# An antibody Fv against a plasmid stabilization protein

The starting design is an antibody Fv that sits on a plasmid stabilization protein from Verrucomicrobiota, mainly through its heavy-chain loops.

Target sequence: MTPRWEESEFIFCDLQGVARYIRAWNPRAARRFLIAAYDTFEFLAANPGMGRCRVDLGFPEVRSWRVRGFPRHLIFYRELPDRVQILRVLHGARDLPGELSRPSG

Starting design: VH: QVQLVQSGAEVKKPGASVKVSCKAFGYTFTKYAIHWVRQAPGQGLEWVGWIAPVDGETRYAQKFQGRVTMTRDTSISTAYMELSRLRSDDTAVYYCARARNGPEAGFGSWGQGTMVTVSS VL: DIQMTQSPSSVSASVGDRVTIACQASQYINTNLNWYQQRPGKAPQLLIYKASNLQSGVPSRFSGSGSGTDFTLTINSLQPEDFATYYCQQYYDVSRTFGGGTKLEIK

Numbering runs sequentially along each chain and follows no antibody scheme. CDR-H1 lies against the target's helical E42, F43 and A46 and the loop bearing N47 and M50. CDR-H2 covers target F43, M50 and W65, and heavy E57 forms a salt bridge with target R66. CDR-H3 approaches target E79 and D82, while light Y92 makes a backbone hydrogen bond to target R63.

All structures and outcomes here are computed, and none has been confirmed by experiment. Each mutant is compared with the parent sequence, meaning the best design up to that point.

## The CDR-H3 and CDR-H1 loops

Heavy P103->Y weakens predicted binding. The proline rests against target D82, whereas the tyrosine mutant cannot be placed reliably on the target. Proline restricts backbone rotation, so a large, more flexible replacement may disturb the shape of CDR-H3.

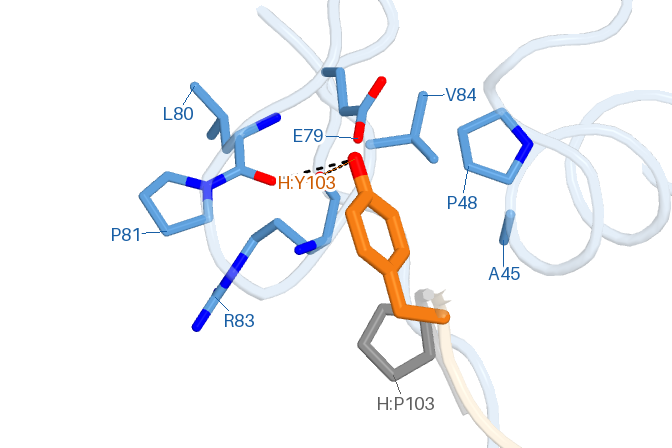
Heavy P103->Y, with the old side chain in gray, the new one in orange and target residues, including E79, L80 and P81, in blue. Each close-up shows one of several predicted models, with close polar atoms joined by dashes; the text counts only contacts that most of the models share.

Predicted affinity falls with heavy K31->R/light Y92->K. In the parent sequence, heavy K31 lies against target E42, forms a salt bridge with it and makes a backbone hydrogen bond to target N47, while light Y92 bonds to target R63. The mutant's placement is uncertain. Arginine keeps the charge that suits target E42, and a lysine near target R63 could be repelled, but the paired substitutions cannot be judged separately.

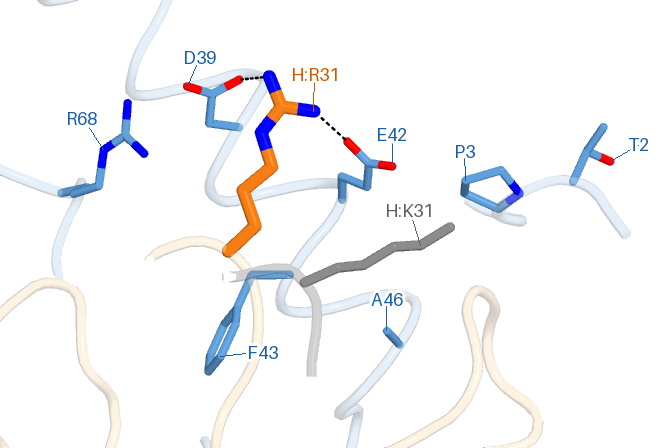
Heavy K31->R beside target E42, F43 and A46.

With heavy G102->D, predicted affinity decreases. The glycine only grazes target M1, and no dependable arrangement emerges for the aspartate mutant. The loop may need a backbone conformation that glycine adopts more easily.

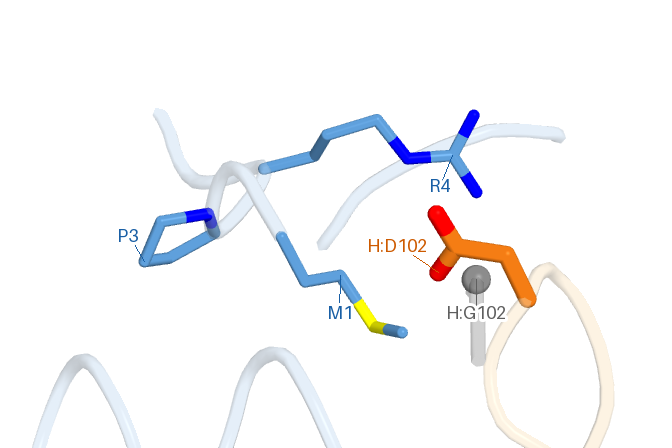
Heavy G102->D near target M1, P3 and R4.

Heavy Y32->I gives weaker predicted binding. The tyrosine lies against A46 on the target helix, and the isoleucine's contacts cannot be assigned with confidence. A branched aliphatic side chain may cover that small methyl group less well than a flat ring.

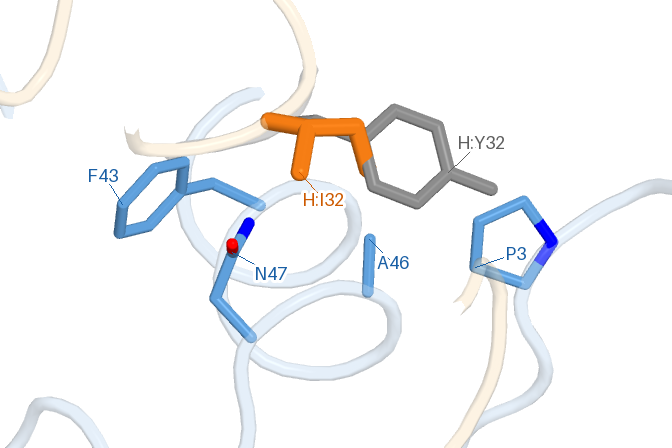
Heavy Y32->I with target F43, A46 and N47.

For heavy N101->R, predicted affinity falls. The asparagine makes only glancing contact with target M1, and the arginine mutant has no trustworthy docked structure. Arginine adds length and positive charge, but the contacts do not show whether either matters.

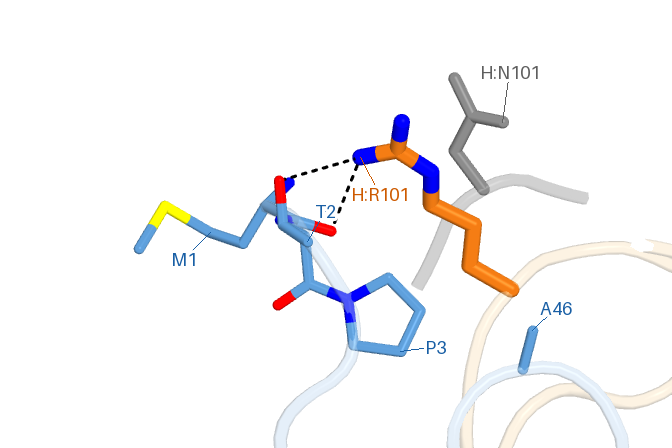
Heavy N101->R near target M1, T2, P3 and A46.

Predicted binding is also weaker with heavy N101->V. A compact hydrophobic group replaces the amide near target M1, and the complex is again uncertain. Since valine is small and neutral, length and charge cannot account for both results at this position.

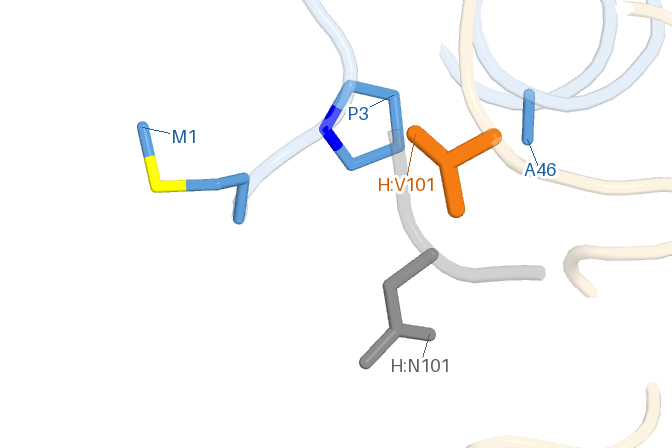
Heavy N101->V near target M1, P3 and A46.

## CDR-L3 and the neighboring heavy loops

Light Y92->F decreases predicted affinity. The substitution removes only a hydroxyl, yet leaves the binding arrangement in doubt. The tyrosine's hydrogen bond to target R63 runs through the backbone, which phenylalanine shares, so that contact does not explain the loss.

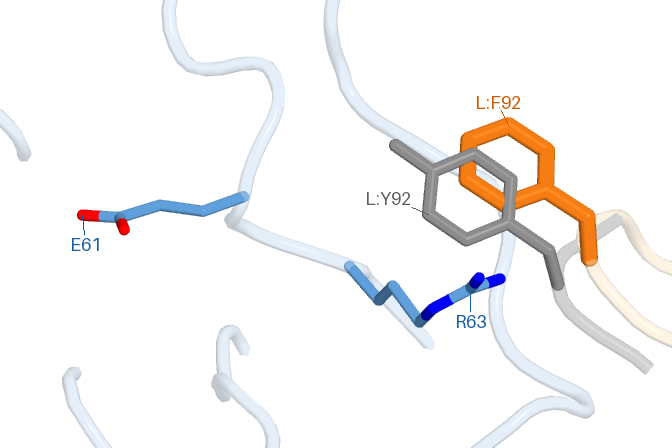
Light Y92->F beside target E61 and R63.

With light R96->H, predicted binding is weaker. The arginine just reaches target G49 and M50, and the histidine mutant cannot be positioned reliably. Shorter and mostly uncharged, histidine may be less able to approach the backbone carbonyls of this target loop.

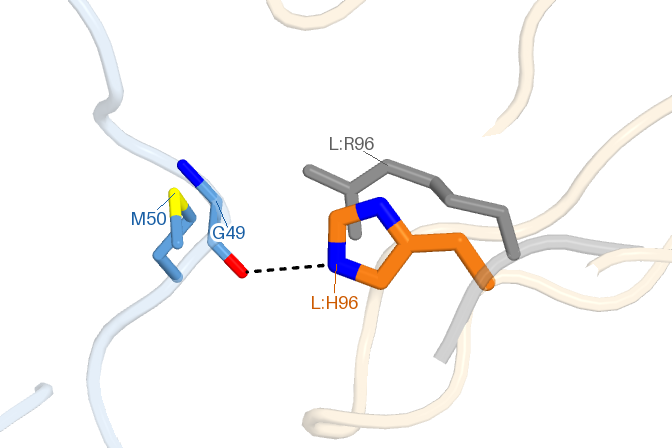
Light R96->H beside target G49 and M50.

Predicted affinity falls for heavy A33->S. The alanine nestles against target F43 and M50 and makes a backbone hydrogen bond to target N47, while the serine's contacts are unresolved. A hydroxyl between two nonpolar side chains would probably give up water without finding a good replacement partner.

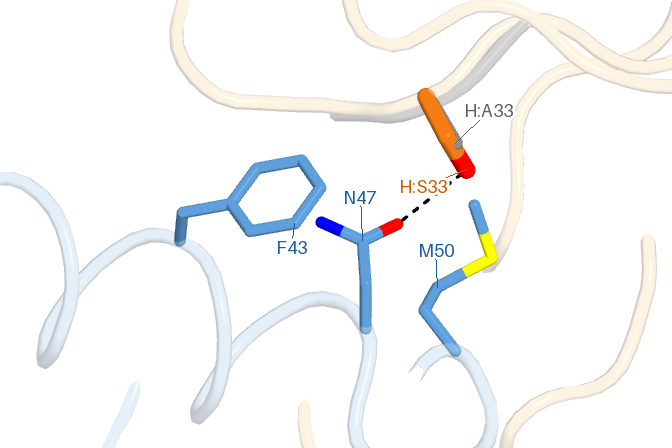
Heavy A33->S among target F43, N47 and M50.

Heavy N101->F weakens predicted binding. The faint contact with target M1 gives way to a complex too uncertain to interpret. Charged, aliphatic and aromatic replacements all fare worse than asparagine, which suggests that its small amide supports the loop itself. The starting design is still the parent sequence.

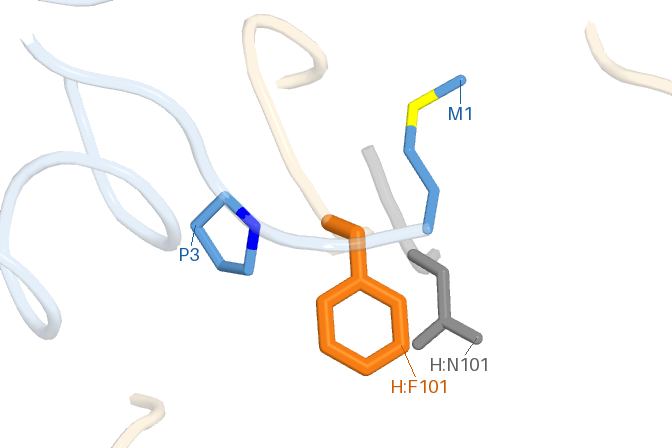
Heavy N101->F near target M1 and P3.

## The surface around target F43, M50 and W65

With heavy A52->I, predicted affinity rises sharply. The alanine in CDR-H2 touches target F43 and W65, and isoleucine keeps both while also reaching target M50. These residues form a hydrophobic patch drawn from a helix, a strand and a loop, and the larger side chain probably fills space that a methyl group leaves empty.

The surrounding contacts shift as well. Light Y91 settles against target G49, heavy V54 leaves target F43, heavy E57 leaves target W65, and light Y92 loses its bond to target R63. This mutant becomes the parent sequence.

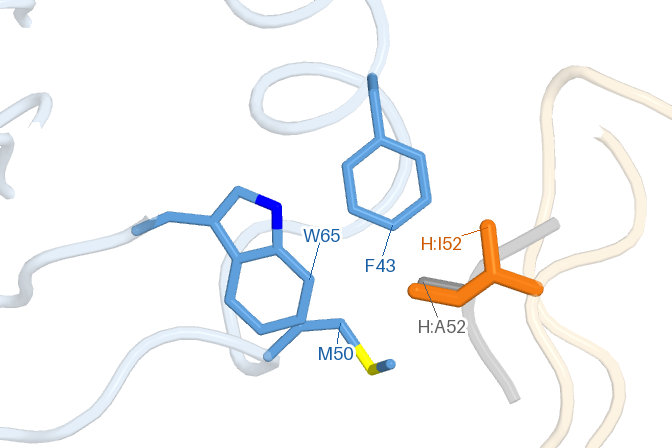
Heavy A52->I among target F43, M50 and W65.

Heavy A33->V leaves predicted affinity about the same. In this parent the alanine touches target M50 and bonds through its backbone to target N47. Valine retains both interactions and adds close contact with target F43 and N47.

Elsewhere, heavy P103 meets target P81, light N30 hydrogen-bonds to target E61, and heavy E104 moves away from target E79. However, heavy I52 loses target M50 and light Y91 loses target G49. The gains and losses may cancel, and the substitution is not kept.

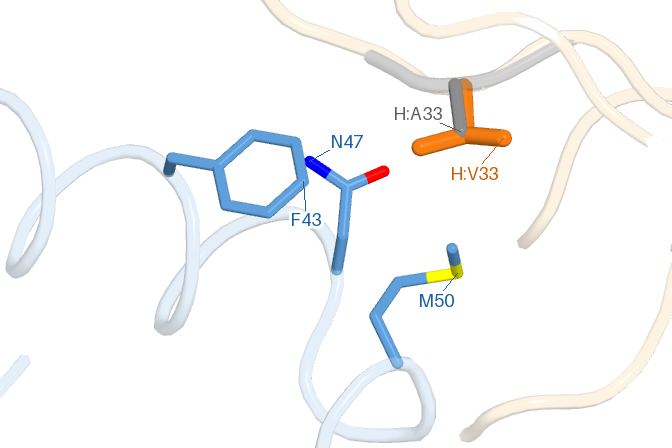
Heavy A33->V among target F43, N47 and M50.

Predicted binding is essentially unchanged by heavy Y32->F. Either ring lies against target A46. Together with the isoleucine result in the earlier parent, this suggests that the aromatic ring matters and the hydroxyl contributes little. The parent sequence keeps tyrosine.

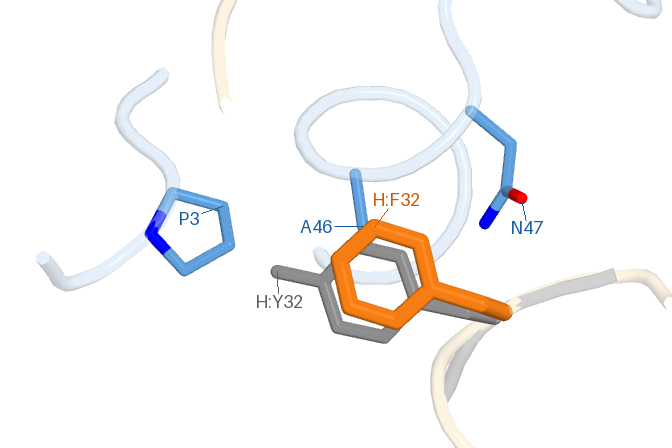
Heavy Y32->F with target P3, A46 and N47.

## The strand and loop around target E79

Heavy E104->Y makes predicted binding much stronger. The glutamate sits close to target E79, placing two negative charges together. Tyrosine instead makes a backbone hydrogen bond to target E79 and lies along target E79, L80 and P81, while neighboring heavy P103 also gains contact with target P81. The improvement plausibly combines relief of repulsion with a broad ring that covers the nonpolar parts of this segment. The substitution is carried forward alongside heavy I52.

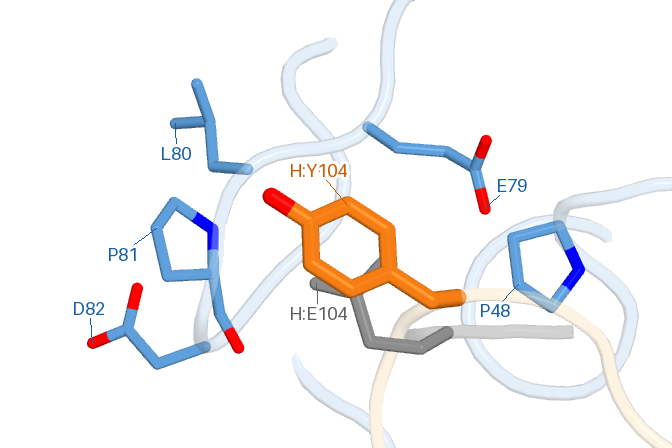
Heavy E104->Y beside target E79, L80 and P81.

## The segment from target A46 to M50

Predicted affinity increases with heavy A33->V/heavy A99->V. Heavy V33 again adds contact with target F43 and N47 while preserving the contact with target M50 and the backbone bond. Heavy A99 only skims target A46, and its replacement lightly brushes target A46 and N47.

The two valines may fit the loops more snugly around the end of the target helix. Neither can take the credit, because heavy V33 alone is neutral in an earlier parent and heavy V99 is never tested separately. Both enter the parent sequence.

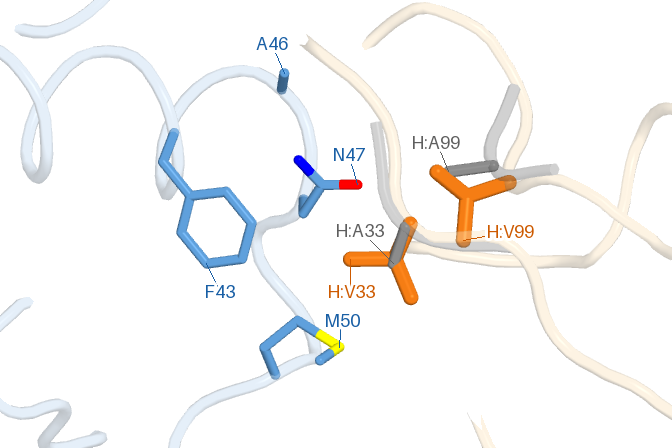
Heavy A33->V/heavy A99->V with target F43, A46, N47 and M50.

With heavy H35->L, predicted affinity falls steeply. The histidine is only marginally in contact with target M50 in this parent, and leucine makes no consistent contact with the target. Heavy W50 loses target W65, heavy I52 loses target M50, and heavy P103 loses target R83. A new contact between heavy V54 and target R68 and a hydrogen bond from light N32 to target R63 do not make up the difference.

The histidine's flat, polar ring may hold neighboring side chains in position over the hydrophobic patch, giving it an importance beyond its own slight contact. It stays in the parent sequence.

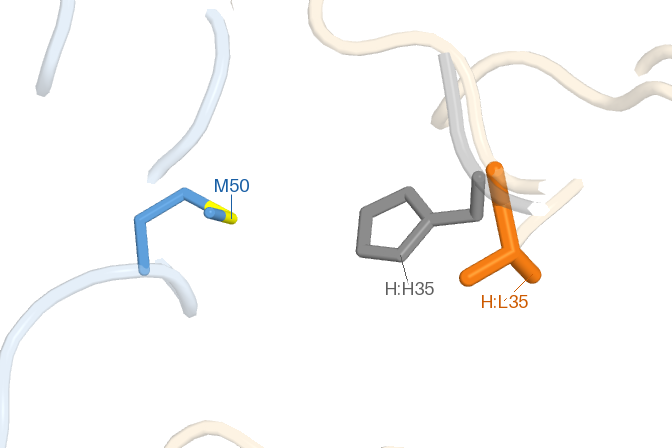
Heavy H35->L near target M50.

## CDR-H3 against target E79, L80 and P81

Heavy Y104->K decreases predicted affinity. Tyrosine's backbone bond and close fit along target E79, L80 and P81 give way to glancing contacts with those residues and target P48. Heavy P103 also loses target P81 and light V94 loses target R52, although heavy D55 gains a salt bridge with target R66.

Lysine carries the charge opposite to target E79, yet no salt bridge forms between them. Tyrosine outperforms both an acid and a base here, so covering the surface appears to matter more than matching its charge. The parent sequence is retained.

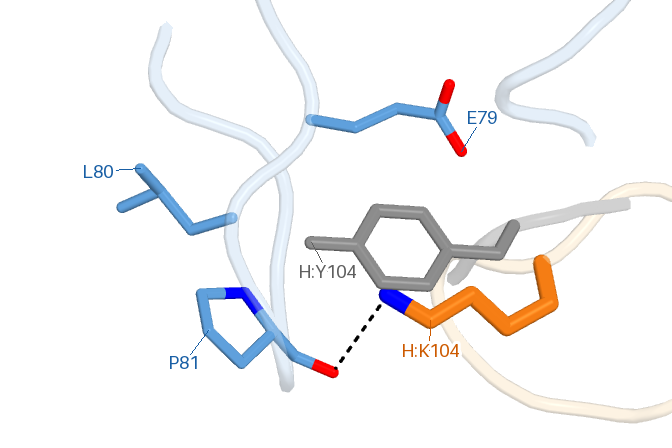
Heavy Y104->K beside target E79, L80 and P81.

## The whole interface

The best design of the series carries heavy A33->V/A52->I/A99->V/E104->Y, with the light chain unchanged. Its predicted binding is much stronger than that of the starting design, and its interface is modelled with confidence.

Final design: VH: QVQLVQSGAEVKKPGASVKVSCKAFGYTFTKYVIHWVRQAPGQGLEWVGWIIPVDGETRYAQKFQGRVTMTRDTSISTAYMELSRLRSDDTAVYYCARVRNGPYAGFGSWGQGTMVTVSS VL: DIQMTQSPSSVSASVGDRVTIACQASQYINTNLNWYQQRPGKAPQLLIYKASNLQSGVPSRFSGSGSGTDFTLTINSLQPEDFATYYCQQYYDVSRTFGGGTKLEIK

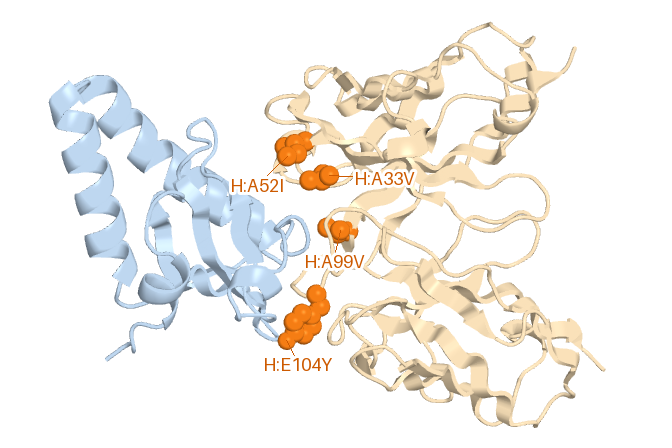
The whole final complex, with the target in pale blue, the binder in pale orange and side chains that differ from the start as orange spheres.

The predictions favor close hydrophobic cover of target F43, M50 and W65, supplied by isoleucine at heavy 52 alongside heavy W50 and V33. Valine at heavy 33 shows a benefit in combination with valine at heavy 99. A second patch, target E79, L80 and P81, favors the uncharged ring of tyrosine at heavy 104, with heavy P103 resting against target P81, D82 and R83. Target A46 accepts either tyrosine or phenylalanine at heavy 32.

Around these patches, the final model pairs heavy K31 with target E42 and heavy E57 with target R66 in salt bridges. Light Y91 makes a backbone hydrogen bond to target R63, light R96 bonds to the backbone of target G49, and light Y92 and V94 lie against target C53 and R52, respectively.

The predictions disfavor glutamate or lysine at heavy 104, a hydroxyl at heavy 33 and loss of the ring at heavy 32. They also favor keeping heavy P103 and light Y92, along with heavy H35, N101 and G102 and light R96, where replacement weakens predicted binding even when the original side of the contact is slight.